# Reviewing antibody substitutions against apoptosis inhibitor 5

This site on apoptosis inhibitor 5 posed a problem of mixed chemistry. Its largely helical surface placed aromatic side chains beside lysines and an arginine, with acidic residues around them. A binder had to cover the rings while leaving the neighbouring charges access to water or a suitable partner.

The target sequence was: MPTVEELYRNYGILADATEQVGQHKDAYQVILDGVKGGTKEKRLAAQFIPKFFKHFPELADSAINAQLDLCEDEDVSVSL

The starting antibody Fv was: VH: QVQLQQSGAELVKPGASVKLSCKASGYSITNQDFYWVKQRPGQGLEWIGEIFAYYGTTNFNEKFKSKATLTVDKSSSTAYMQLSSLTSEDSAVYYCTRGIPMAYWGQGTLVTVSA VL: DIQMTQSPASLSVSVGETVTITCRASENIDDLLAWYQQKQGKSPQLLVYASKILGDGVPSRFSGSGSGTQYSLKINSLQSEDFGSYYCQHHGITSSTFGGGTKLEIK

Folding the sequences together gives this model.
Amino acid sequence: MPTVEELYRNYGILADATEQVGQHKDAYQVILDGVKGGTKEKRLAAQFIPKFFKHFPELADSAINAQLDLCEDEDVSVSL
Amino acid sequence: QVQLQQSGAELVKPGASVKLSCKASGYSITNQDFYWVKQRPGQGLEWIGEIFAYYGTTNFNEKFKSKATLTVDKSSSTAYMQLSSLTSEDSAVYYCTRGIPMAYWGQGTLVTVSA
Amino acid sequence: DIQMTQSPASLSVSVGETVTITCRASENIDDLLAWYQQKQGKSPQLLVYASKILGDGVPSRFSGSGSGTQYSLKINSLQSEDFGSYYCQHHGITSSTFGGGTKLEIK
């Protein structure tokens, strides 16, 4: 399970990438795994997942499922 | 190292518009969030709004929705904020900032609205 | 629509003292809070994010704490370069709110 610090770090890798953001698939996977964490990690994942979605077509189904899981979470979906 | 260079000071009349710029150097801005922050003399910081460059999506503090327009020109690596219908309440330093958390700040642009 | 109430508004202290600044959110923000320092005439600088994580290059005399709606920034053994203004900030999905600020002055 990624920590809050790991979520921010992998967000930074993706946000700072100058070319070929899609080469950083491992960073996006860490962000997706945030939906399996506690409320803090879920709220960060909810912010970060949509930003990079179009860069990772091979992870699109995983990202959609992660967002659906967040929408079904009572604590996070109230905040969305 | 990321640097944000903001446009120079503006002296403008009430009712006019002004367009402020924030140029990022050394990096593509494609996947960046840009934020704009207002600070009146001797006052605190106010969040105006944000733009995510890749989709062009924006969110605003409700107070500024009808005051500010945010855009990004990816080819020049420049974020813009236009302020419309200026009044004396708009006299402030305006910062652009980048990232989550906001670790990178421009130097600020002073806008003075004077008759 | 989250409000951030920061206290005190100003504080006079001497070099070497320990200072605590507090920030209260109008609702639970799950540690999604940052602290910034602004020296006179300069841009703000990140000190702490996620309530407790020090930004790059920030001296260890700074620390953040808190949870839920109550958060604090602590400065141990205040240095002369620490005088200035301090702001908390919540950054949500679609909005952000700064606290009103704390001016830290030399006694």
């Amino acid at each position: 399970m990624p920590t809050v610090e790991e979520l921010y770090r992998n967000y930074g890798i993706l946000a700072d990438a100058t070319e070929q953001v899609g080469q950083h698939k491992d960073a996006y996977q860490v962000i997706l795994d945030g939906v399996k964490g506690g409320t803090k990690e879920k709220r960060l994942a909810a912010q970060f997942i949509p930003k990079f979605f179009k860069h990772f077509p091979e992870l699109a189904d995983s990202a959609i499922n992660a967002q659906l899981d967040l929408c079904e979470d009572e604590d996070v979906s109230v905040s969305l | 190292q990321v640097q944000l260079q903001q446009s120079g000071a503006e002296l403008v009349k009430p009712g006019a518009s002004v367009k402020l710029s924030c140029k990022a150097s050394g990096y593509s801005i494609t996947n960046q969030d840009f934020y704009w922050v207002k600070q009146r003399p001797g006052q605190g910081l106010e969040w105006i709004g944000e733009i995510f460059a890749y989709y062009g999506t924006t969110n605003f503090n409700e107070k500024f929705k009808s005051k500010a327009t945010l855009t990004v020109d990816k080819s020049s690596s420049t974020a813009y904020m236009q302020l419309s219908s200026l009044t004396s309440e708009d006299s402030a330093v305006y910062y652009c900032t980048r990232g989550i958390p906001m670790a990178y700040w421009g130097q600020g642009t002073l806008v003075t609205v004077s008759a | 629509d989250i409000q951030m109430t920061q206290s005190p508004a100003s504080l006079s202290v001497s070099v070497g003292e320990t200072v605590t600044i507090t920030c209260r959110a109008s609702e639970n923000i799950d540690d999604l809070l940052a602290w910034y320092q602004q020296k006179q005439g300069k841009s703000p600088q990140l000190l702490v994010y996620a309530s407790k994580i020090l930004g790059d290059g920030v001296p260890s005399r700074f620390s953040g704490s808190g949870s839920g709606t109550q958060y604090s920034l602590k400065i141990n053994s205040l240095q002369s370069e620490d005088f200035g203004s301090y702001y908390c900030q919540h950054h949500g999905i679609t909005s952000s709110t700064f606290g009103g600020g704390t001016k830290l002055e030399i006694k």

All structures and effects on binding described here came from computer prediction, not from experiment. The prefixes H: and L: mark the antibody's heavy and light chains, and residues without a prefix belong to the target. Numbering runs sequentially along each chain rather than following an antibody scheme. A script made each candidate from the parent sequence, meaning the best design at that point.

## H:Y54G

H:Y54, in CDR-H2, rested against the target's H55. Replacing it with glycine was predicted to be neutral, and the parent sequence was kept. Glycine made no persistent contact, which suggested that the tyrosine ring contributed little overall.

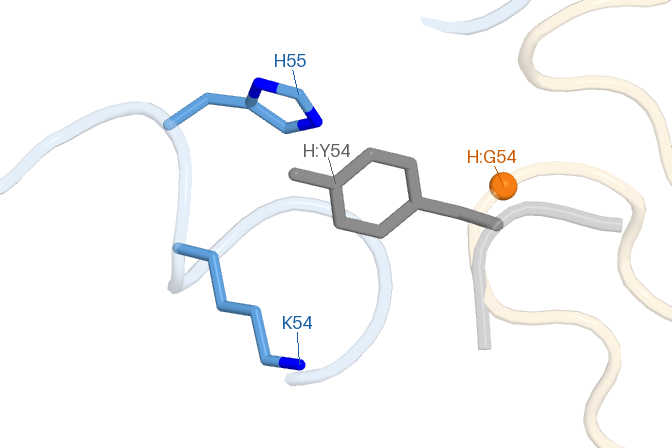
H:Y54G is shown near K54 and H55, with the old side chain in gray, the new residue in orange and the target's residues in blue. Each close-up shows one of several predicted models, with close polar atoms joined by dashes; the description keeps to bonds found in a majority of the models.

## H:Y55V and H:I100S

H:Y55, in CDR-H2, lay along K51 and K54 and hydrogen-bonded to the backbone of P50. H:I100, in CDR-H3, sat against the aromatic cluster of Y8, Y11 and F48. With valine and serine in their places, the candidate was far less likely to bind, by the model, and was discarded.

No reliable bound arrangement emerged. Valine lacks tyrosine's reach and hydroxyl, while serine offers little nonpolar surface to aromatic rings. Either loss could have been responsible.

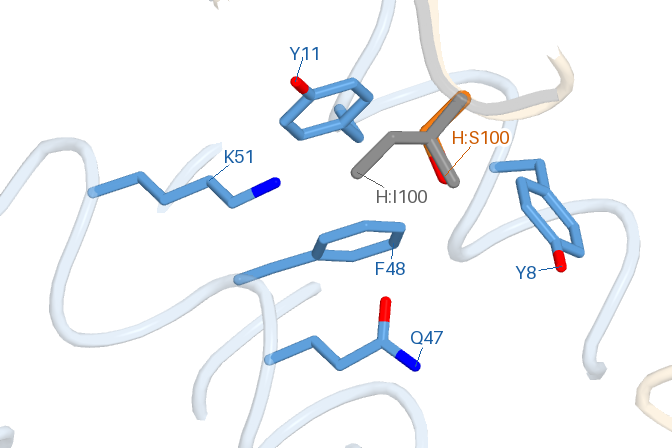
H:I100S is shown with Y8, Y11, Q47, F48 and K51.

## H:P101Y

H:P101, in CDR-H3, leaned on Y8. A tyrosine here was predicted to be deleterious, so proline stayed. The new ring still touched Y8, and the contacts alone did not explain the decline. Proline may have helped by restraining the shape of the loop.

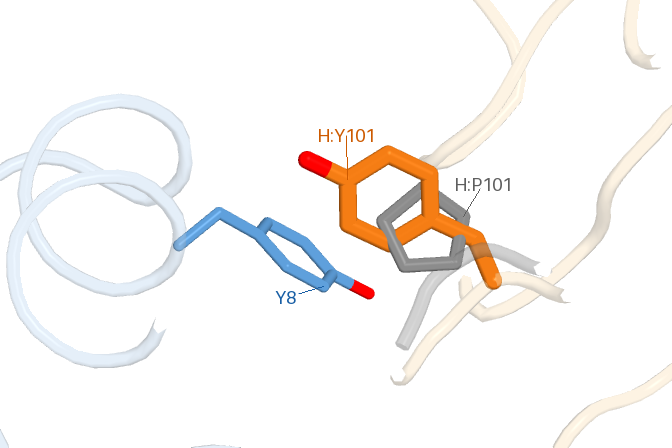
H:P101Y is shown beside Y8.

## L:L32E and L:H91R

L:L32, in CDR-L1, made nonpolar contact with R43 and L44, while L:H91, in CDR-L3, only grazed Q47. The candidate carrying glutamate and arginine at these positions was more likely to bind, by the model, and became the parent sequence.

L:E32 gave up L44 but stayed against R43 and formed a salt bridge with it. L:R91 hydrogen-bonded to Q47. Nearby, L:I93 gained contact with R43, while L:D30 lost its salt bridge to R43 and its contact with K40. Glutamate plausibly suited a basic neighbour better than leucine did, and arginine could reach farther than histidine, but their contributions were not separated.

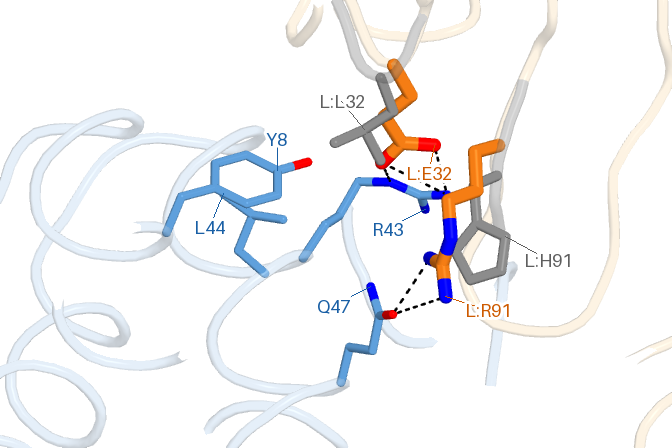
L:L32E and L:H91R are shown with Y8, R43, L44 and Q47.

## H:S28I and L:I93L

H:S28, in CDR-H1, touched T18, and L:I93, in CDR-L3, lay against R43 and Q47. Substituting isoleucine and leucine, respectively, was predicted to be strongly deleterious, and neither was retained.

H:I28 still met T18, but L:L93 kept only Q47. The hydrogen bonds from H:D33 to Y11 and from H:Y55 to the P50 backbone also disappeared. These more distant losses suggested that added bulk or altered branching had shifted the fit of the whole Fv.

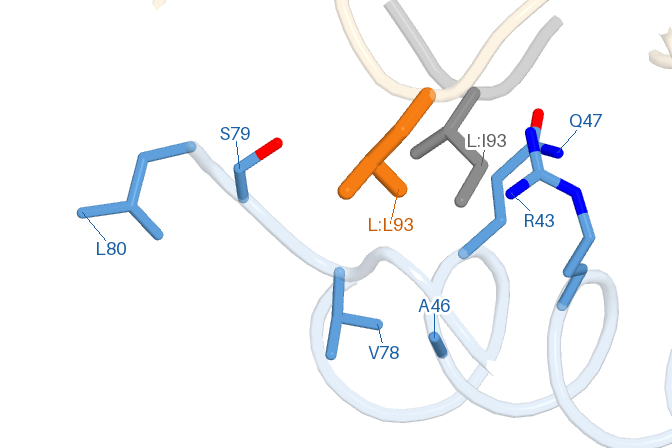
L:I93L is shown with R43, A46, Q47, V78, S79 and L80.

## H:D33F

H:D33, in CDR-H1, accepted a hydrogen bond from Y11 and formed a salt bridge with K51. Phenylalanine at this position left the antibody much less likely to bind, by the model, and the parent sequence stood.

The complex could not be modelled with confidence. A bulky, uncharged ring can replace neither of the carboxylate's interactions, and it probably crowded a site suited to a small acid.

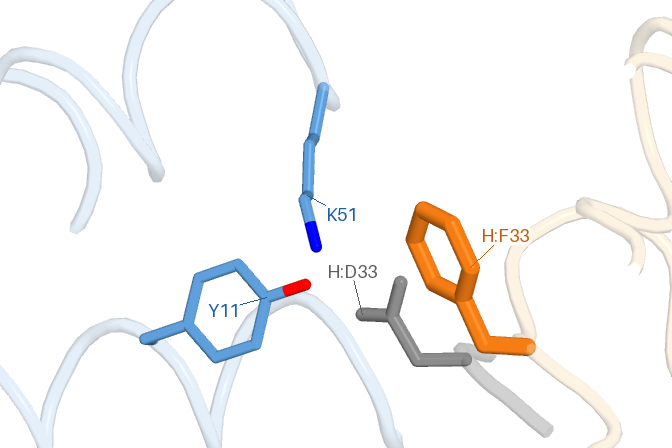
H:D33F is shown with Y11 and K51.

## H:Y55F and H:P101E

This candidate altered H:Y55, which bonded to the P50 backbone and covered K51 and K54, along with H:P101, which contacted Y8. The pair was predicted to be severely deleterious and was dropped.

The prediction gave no dependable placement of the antibody. Phenylalanine preserved the ring but removed the hydroxyl, while glutamate exchanged proline's rigidity for a flexible, charged side chain. Since losing proline had already been costly with tyrosine, this result could not establish the hydroxyl's importance.

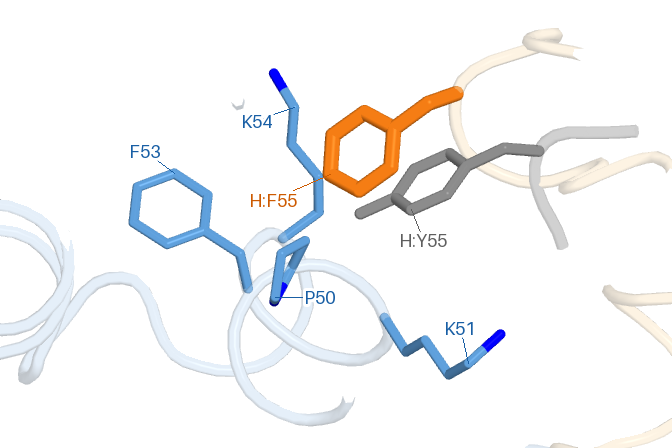
H:Y55F is shown with P50, K51, F53 and K54.

## H:N31L and H:F52V

H:N31, in CDR-H1, nestled against the target's A15, F52 and H55 and hydrogen-bonded to H55. H:F52, in CDR-H2, lay against K51. With leucine and valine substituted, binding was far less likely, by the model, and the candidate was set aside.

No convincing complex was obtained. Leucine cannot make the amide's hydrogen bond, and valine would cover less of the lysine's hydrocarbon stem, so either might have loosened this patch.

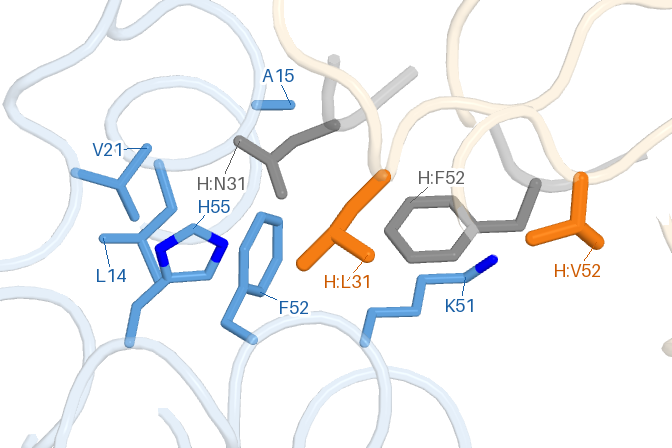
H:N31L and H:F52V are shown with the target's L14, A15, V21, K51, F52 and H55.

## H:N31F and L:R91H

Here H:N31, the hydrogen-bond partner of H55, became phenylalanine, and L:R91, which bonded to Q47, reverted to histidine. The predicted effect was deleterious, leaving the parent sequence unchanged.

H:F31 kept the contacts with A15, F52 and H55 and added V21. It lost the hydrogen bond to H55, although H:Y54 formed one instead. L:H91 no longer bonded to Q47 and merely brushed Y8. The added nonpolar contact apparently did not make up for the polar losses, though neither substitution could be blamed alone.

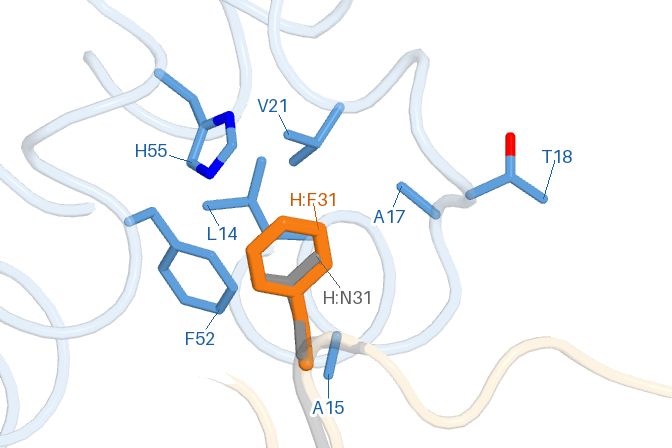
H:N31F is shown with the target's L14, A15, A17, T18, V21, F52 and H55.

## L:D31Q and L:I93G

L:D31, in CDR-L1, lay against K40 and formed a salt bridge with it, while L:I93 contacted R43 and Q47. The glutamine and glycine candidate was less likely to bind, by the model, and was not carried forward.

L:Q31 remained against K40, but with a hydrogen bond in place of the charge pair. L:G93 scarcely reached Q47. Weaker electrostatic attraction, lost nonpolar surface or both could have accounted for the result.

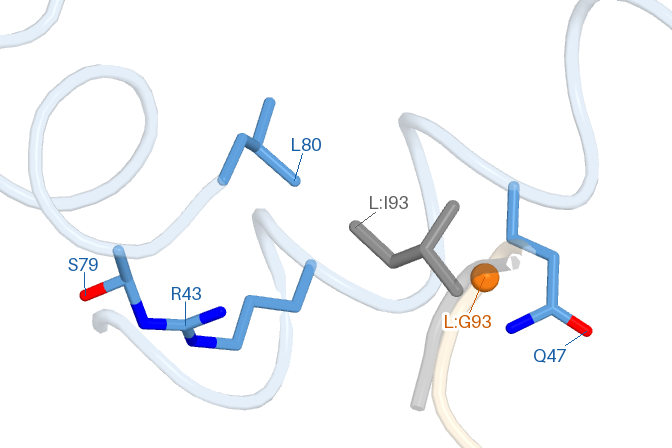
L:I93G is shown with R43, Q47, S79 and L80.

## H:S28A and H:D33E

Alanine replaced H:S28 beside T18, and glutamate replaced H:D33, the partner of Y11 and K51. Together they were predicted to be highly deleterious, and both were rejected.

H:E33 preserved the hydrogen bond and salt bridge, while H:A28 made only glancing contact with A17 and T18. Elsewhere, H:Q32 lost its hydrogen bond to D16, and L:E32 no longer lay closely against R43. The longer acid may have displaced its surroundings to keep its partners. However, both candidates that replaced H:S28 fared badly, so losing the serine was also a possible cause.

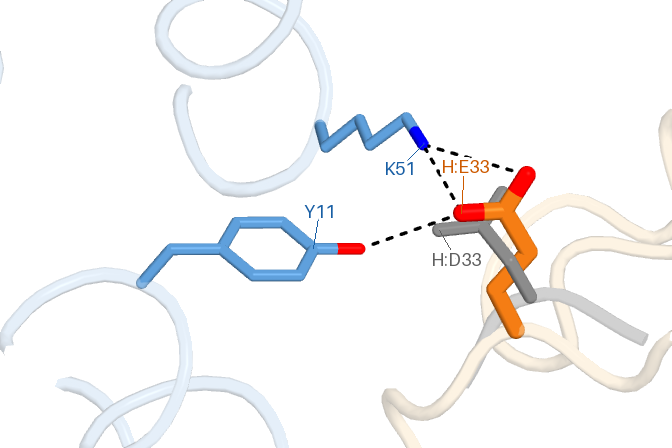
H:D33E is shown with Y11 and K51.

## H:I100P and L:S51A

H:I100 contacted Y8, Y11 and F48, whereas L:S51, in CDR-L2, had no lasting contact with the target. Proline and alanine at these positions were predicted to be beneficial, and this candidate became the parent sequence.

H:P100 met the same aromatic residues, L:A51 stayed out of contact, and L:R91 gained a hydrogen bond to Y8. Unlike the serine tried earlier, proline preserved a nonpolar surface, and it may also have stiffened CDR-H3 in a useful shape. An indirect contribution from L:S51A could not be excluded.

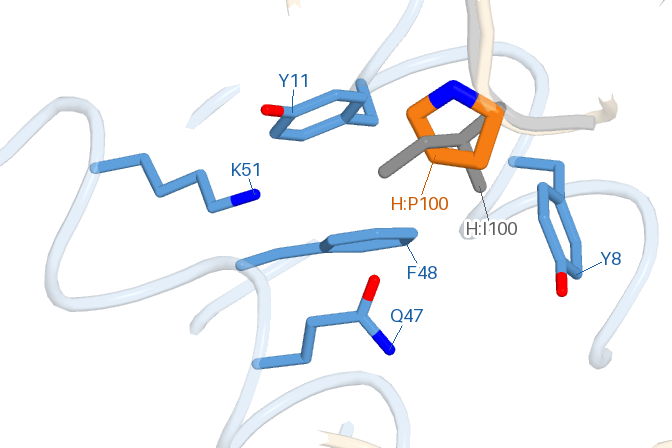
H:I100P is shown with Y8, Y11, Q47, F48 and K51.

## L:I53L

L:I53, in CDR-L2, rested on E5. With leucine there, the antibody was about as likely to bind, by the model, so isoleucine was retained. Leucine made the same contact, suggesting that this position was insensitive to branching.

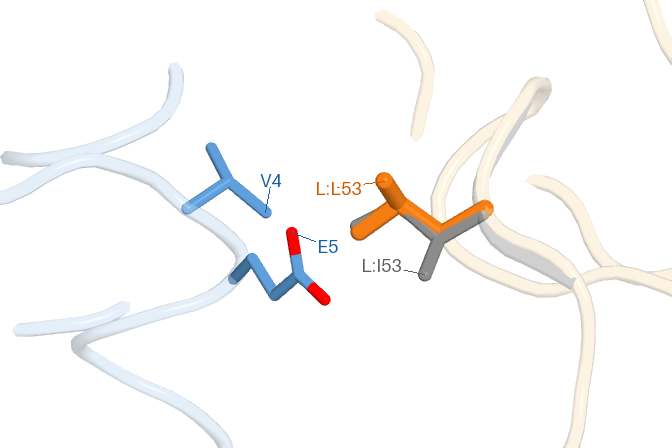
L:I53L is shown with V4 and E5.

## L:D30W

L:D30, in CDR-L1, touched T39 and R43, having lost its salt bridge when L:E32 and L:R91 arrived. Tryptophan here was predicted to be beneficial and was adopted into the parent sequence.

L:W30 kept both contacts and extended to D75, while L:I93 gained contact with L80. With L:E32 already pairing with R43, the aspartate's charge was probably dispensable. The broad indole could cover more surface, lie favorably against an arginine and avoid placing an acid near D75.

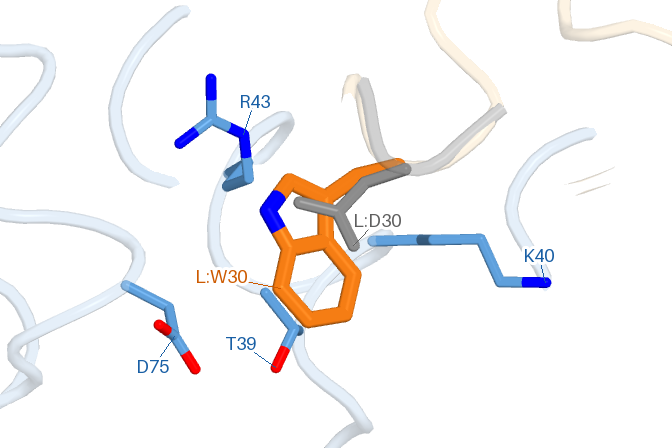
L:D30W is shown with T39, K40, R43 and D75.

## H:Y54G and L:I53H

This candidate removed the H:Y54 ring from beside H55 and put histidine in place of L:I53, which touched E5. The combination was predicted to be neutral and did not displace the parent sequence.

H:G54 again had no stable contact, and L:H53 only skimmed E5. H:Y55 exchanged a hydrogen bond to the K54 backbone for one to the K51 backbone, while H:N31 lost contact with A15 and a hydrogen bond to the T18 backbone. As the earlier single substitutions suggested, both edited positions seemed tolerant.

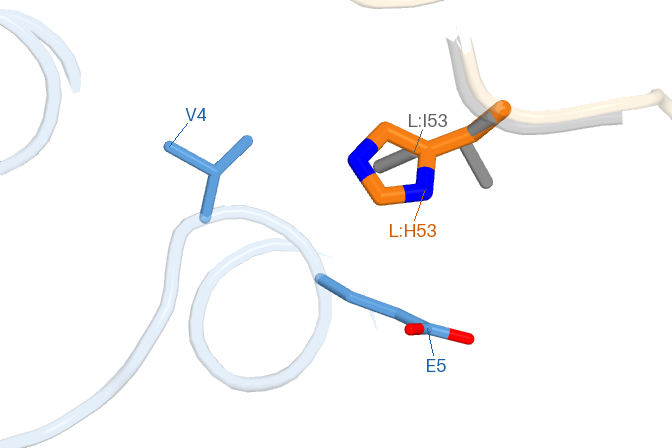
L:I53H is shown with V4 and E5.

## L:Y49R

The framework residue L:Y49 lay against Y8. Arginine in its place made binding much less likely, by the model, and tyrosine was kept.

L:R49 still touched Y8, but L:R91 lost its hydrogen bonds to Y8 and Q47. H:N31 also moved its backbone hydrogen bond from T18 to A17. A second positive charge near Y8 may have repelled L:R91, and the tyrosine ring may have been needed to support that arrangement.

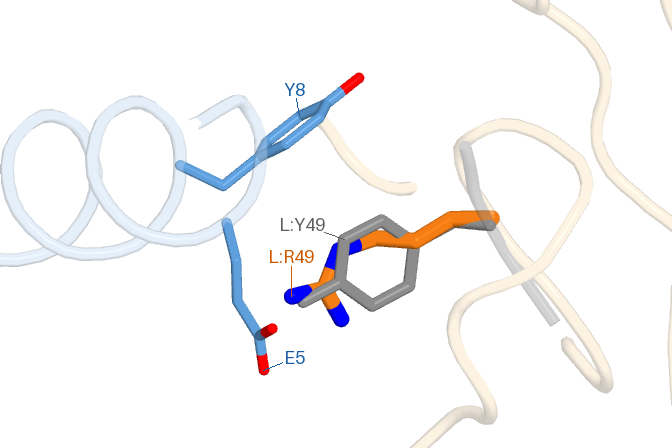
L:Y49R is shown with E5 and Y8.

## The final design

The best design was the candidate that introduced L:D30W, which also carried L:L32E, L:H91R, H:I100P and L:S51A. It was far more likely to bind than the starting antibody, by the model, and its interface was predicted with confidence.

Its sequence was: VH: QVQLQQSGAELVKPGASVKLSCKASGYSITNQDFYWVKQRPGQGLEWIGEIFAYYGTTNFNEKFKSKATLTVDKSSSTAYMQLSSLTSEDSAVYYCTRGPPMAYWGQGTLVTVSA VL: DIQMTQSPASLSVSVGETVTITCRASENIWDELAWYQQKQGKSPQLLVYAAKILGDGVPSRFSGSGSGTQYSLKINSLQSEDFGSYYCQHRGITSSTFGGGTKLEIK

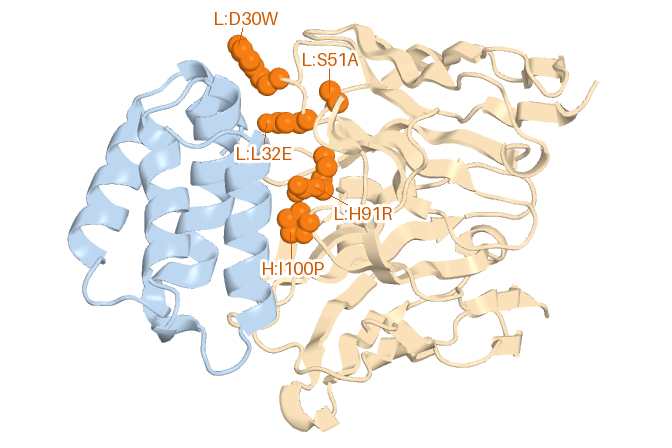
The final complex is shown with the target in pale blue, the binder in pale orange and the side chains that differ from the start as orange spheres.

## What this target wants from a binder

Around Y8, Y11 and F48, the predictions favored compact nonpolar residues at H:100 and H:101, with proline at both in the best design. They also favored tyrosine at L:49 and arginine at L:91, which bonded to Y8 and Q47. Along the basic surface, the preferred designs set H:D33 against K51 and Y11, L:D31 against K40 and L:E32 against R43. With that glutamate present, a large aromatic at L:30 was favored for covering T39, R43 and D75.

The predictions also supported keeping the small polar H:S28 and H:N31, the aromatic H:F52 and H:Y55, and the branched L:I93, although each was changed only alongside another residue. H:R98 and H:Q32 engaged D16 but were never varied. H:54 and L:53 offered the most freedom.

The clearest things to avoid were a bulky hydrophobe at H:33, arginine at L:49 and loss of proline at H:101. Even conservative substitutions appeared in strongly disfavored pairs, so the predictions favored preserving the surrounding hydrogen bonds as well as each residue's own contacts.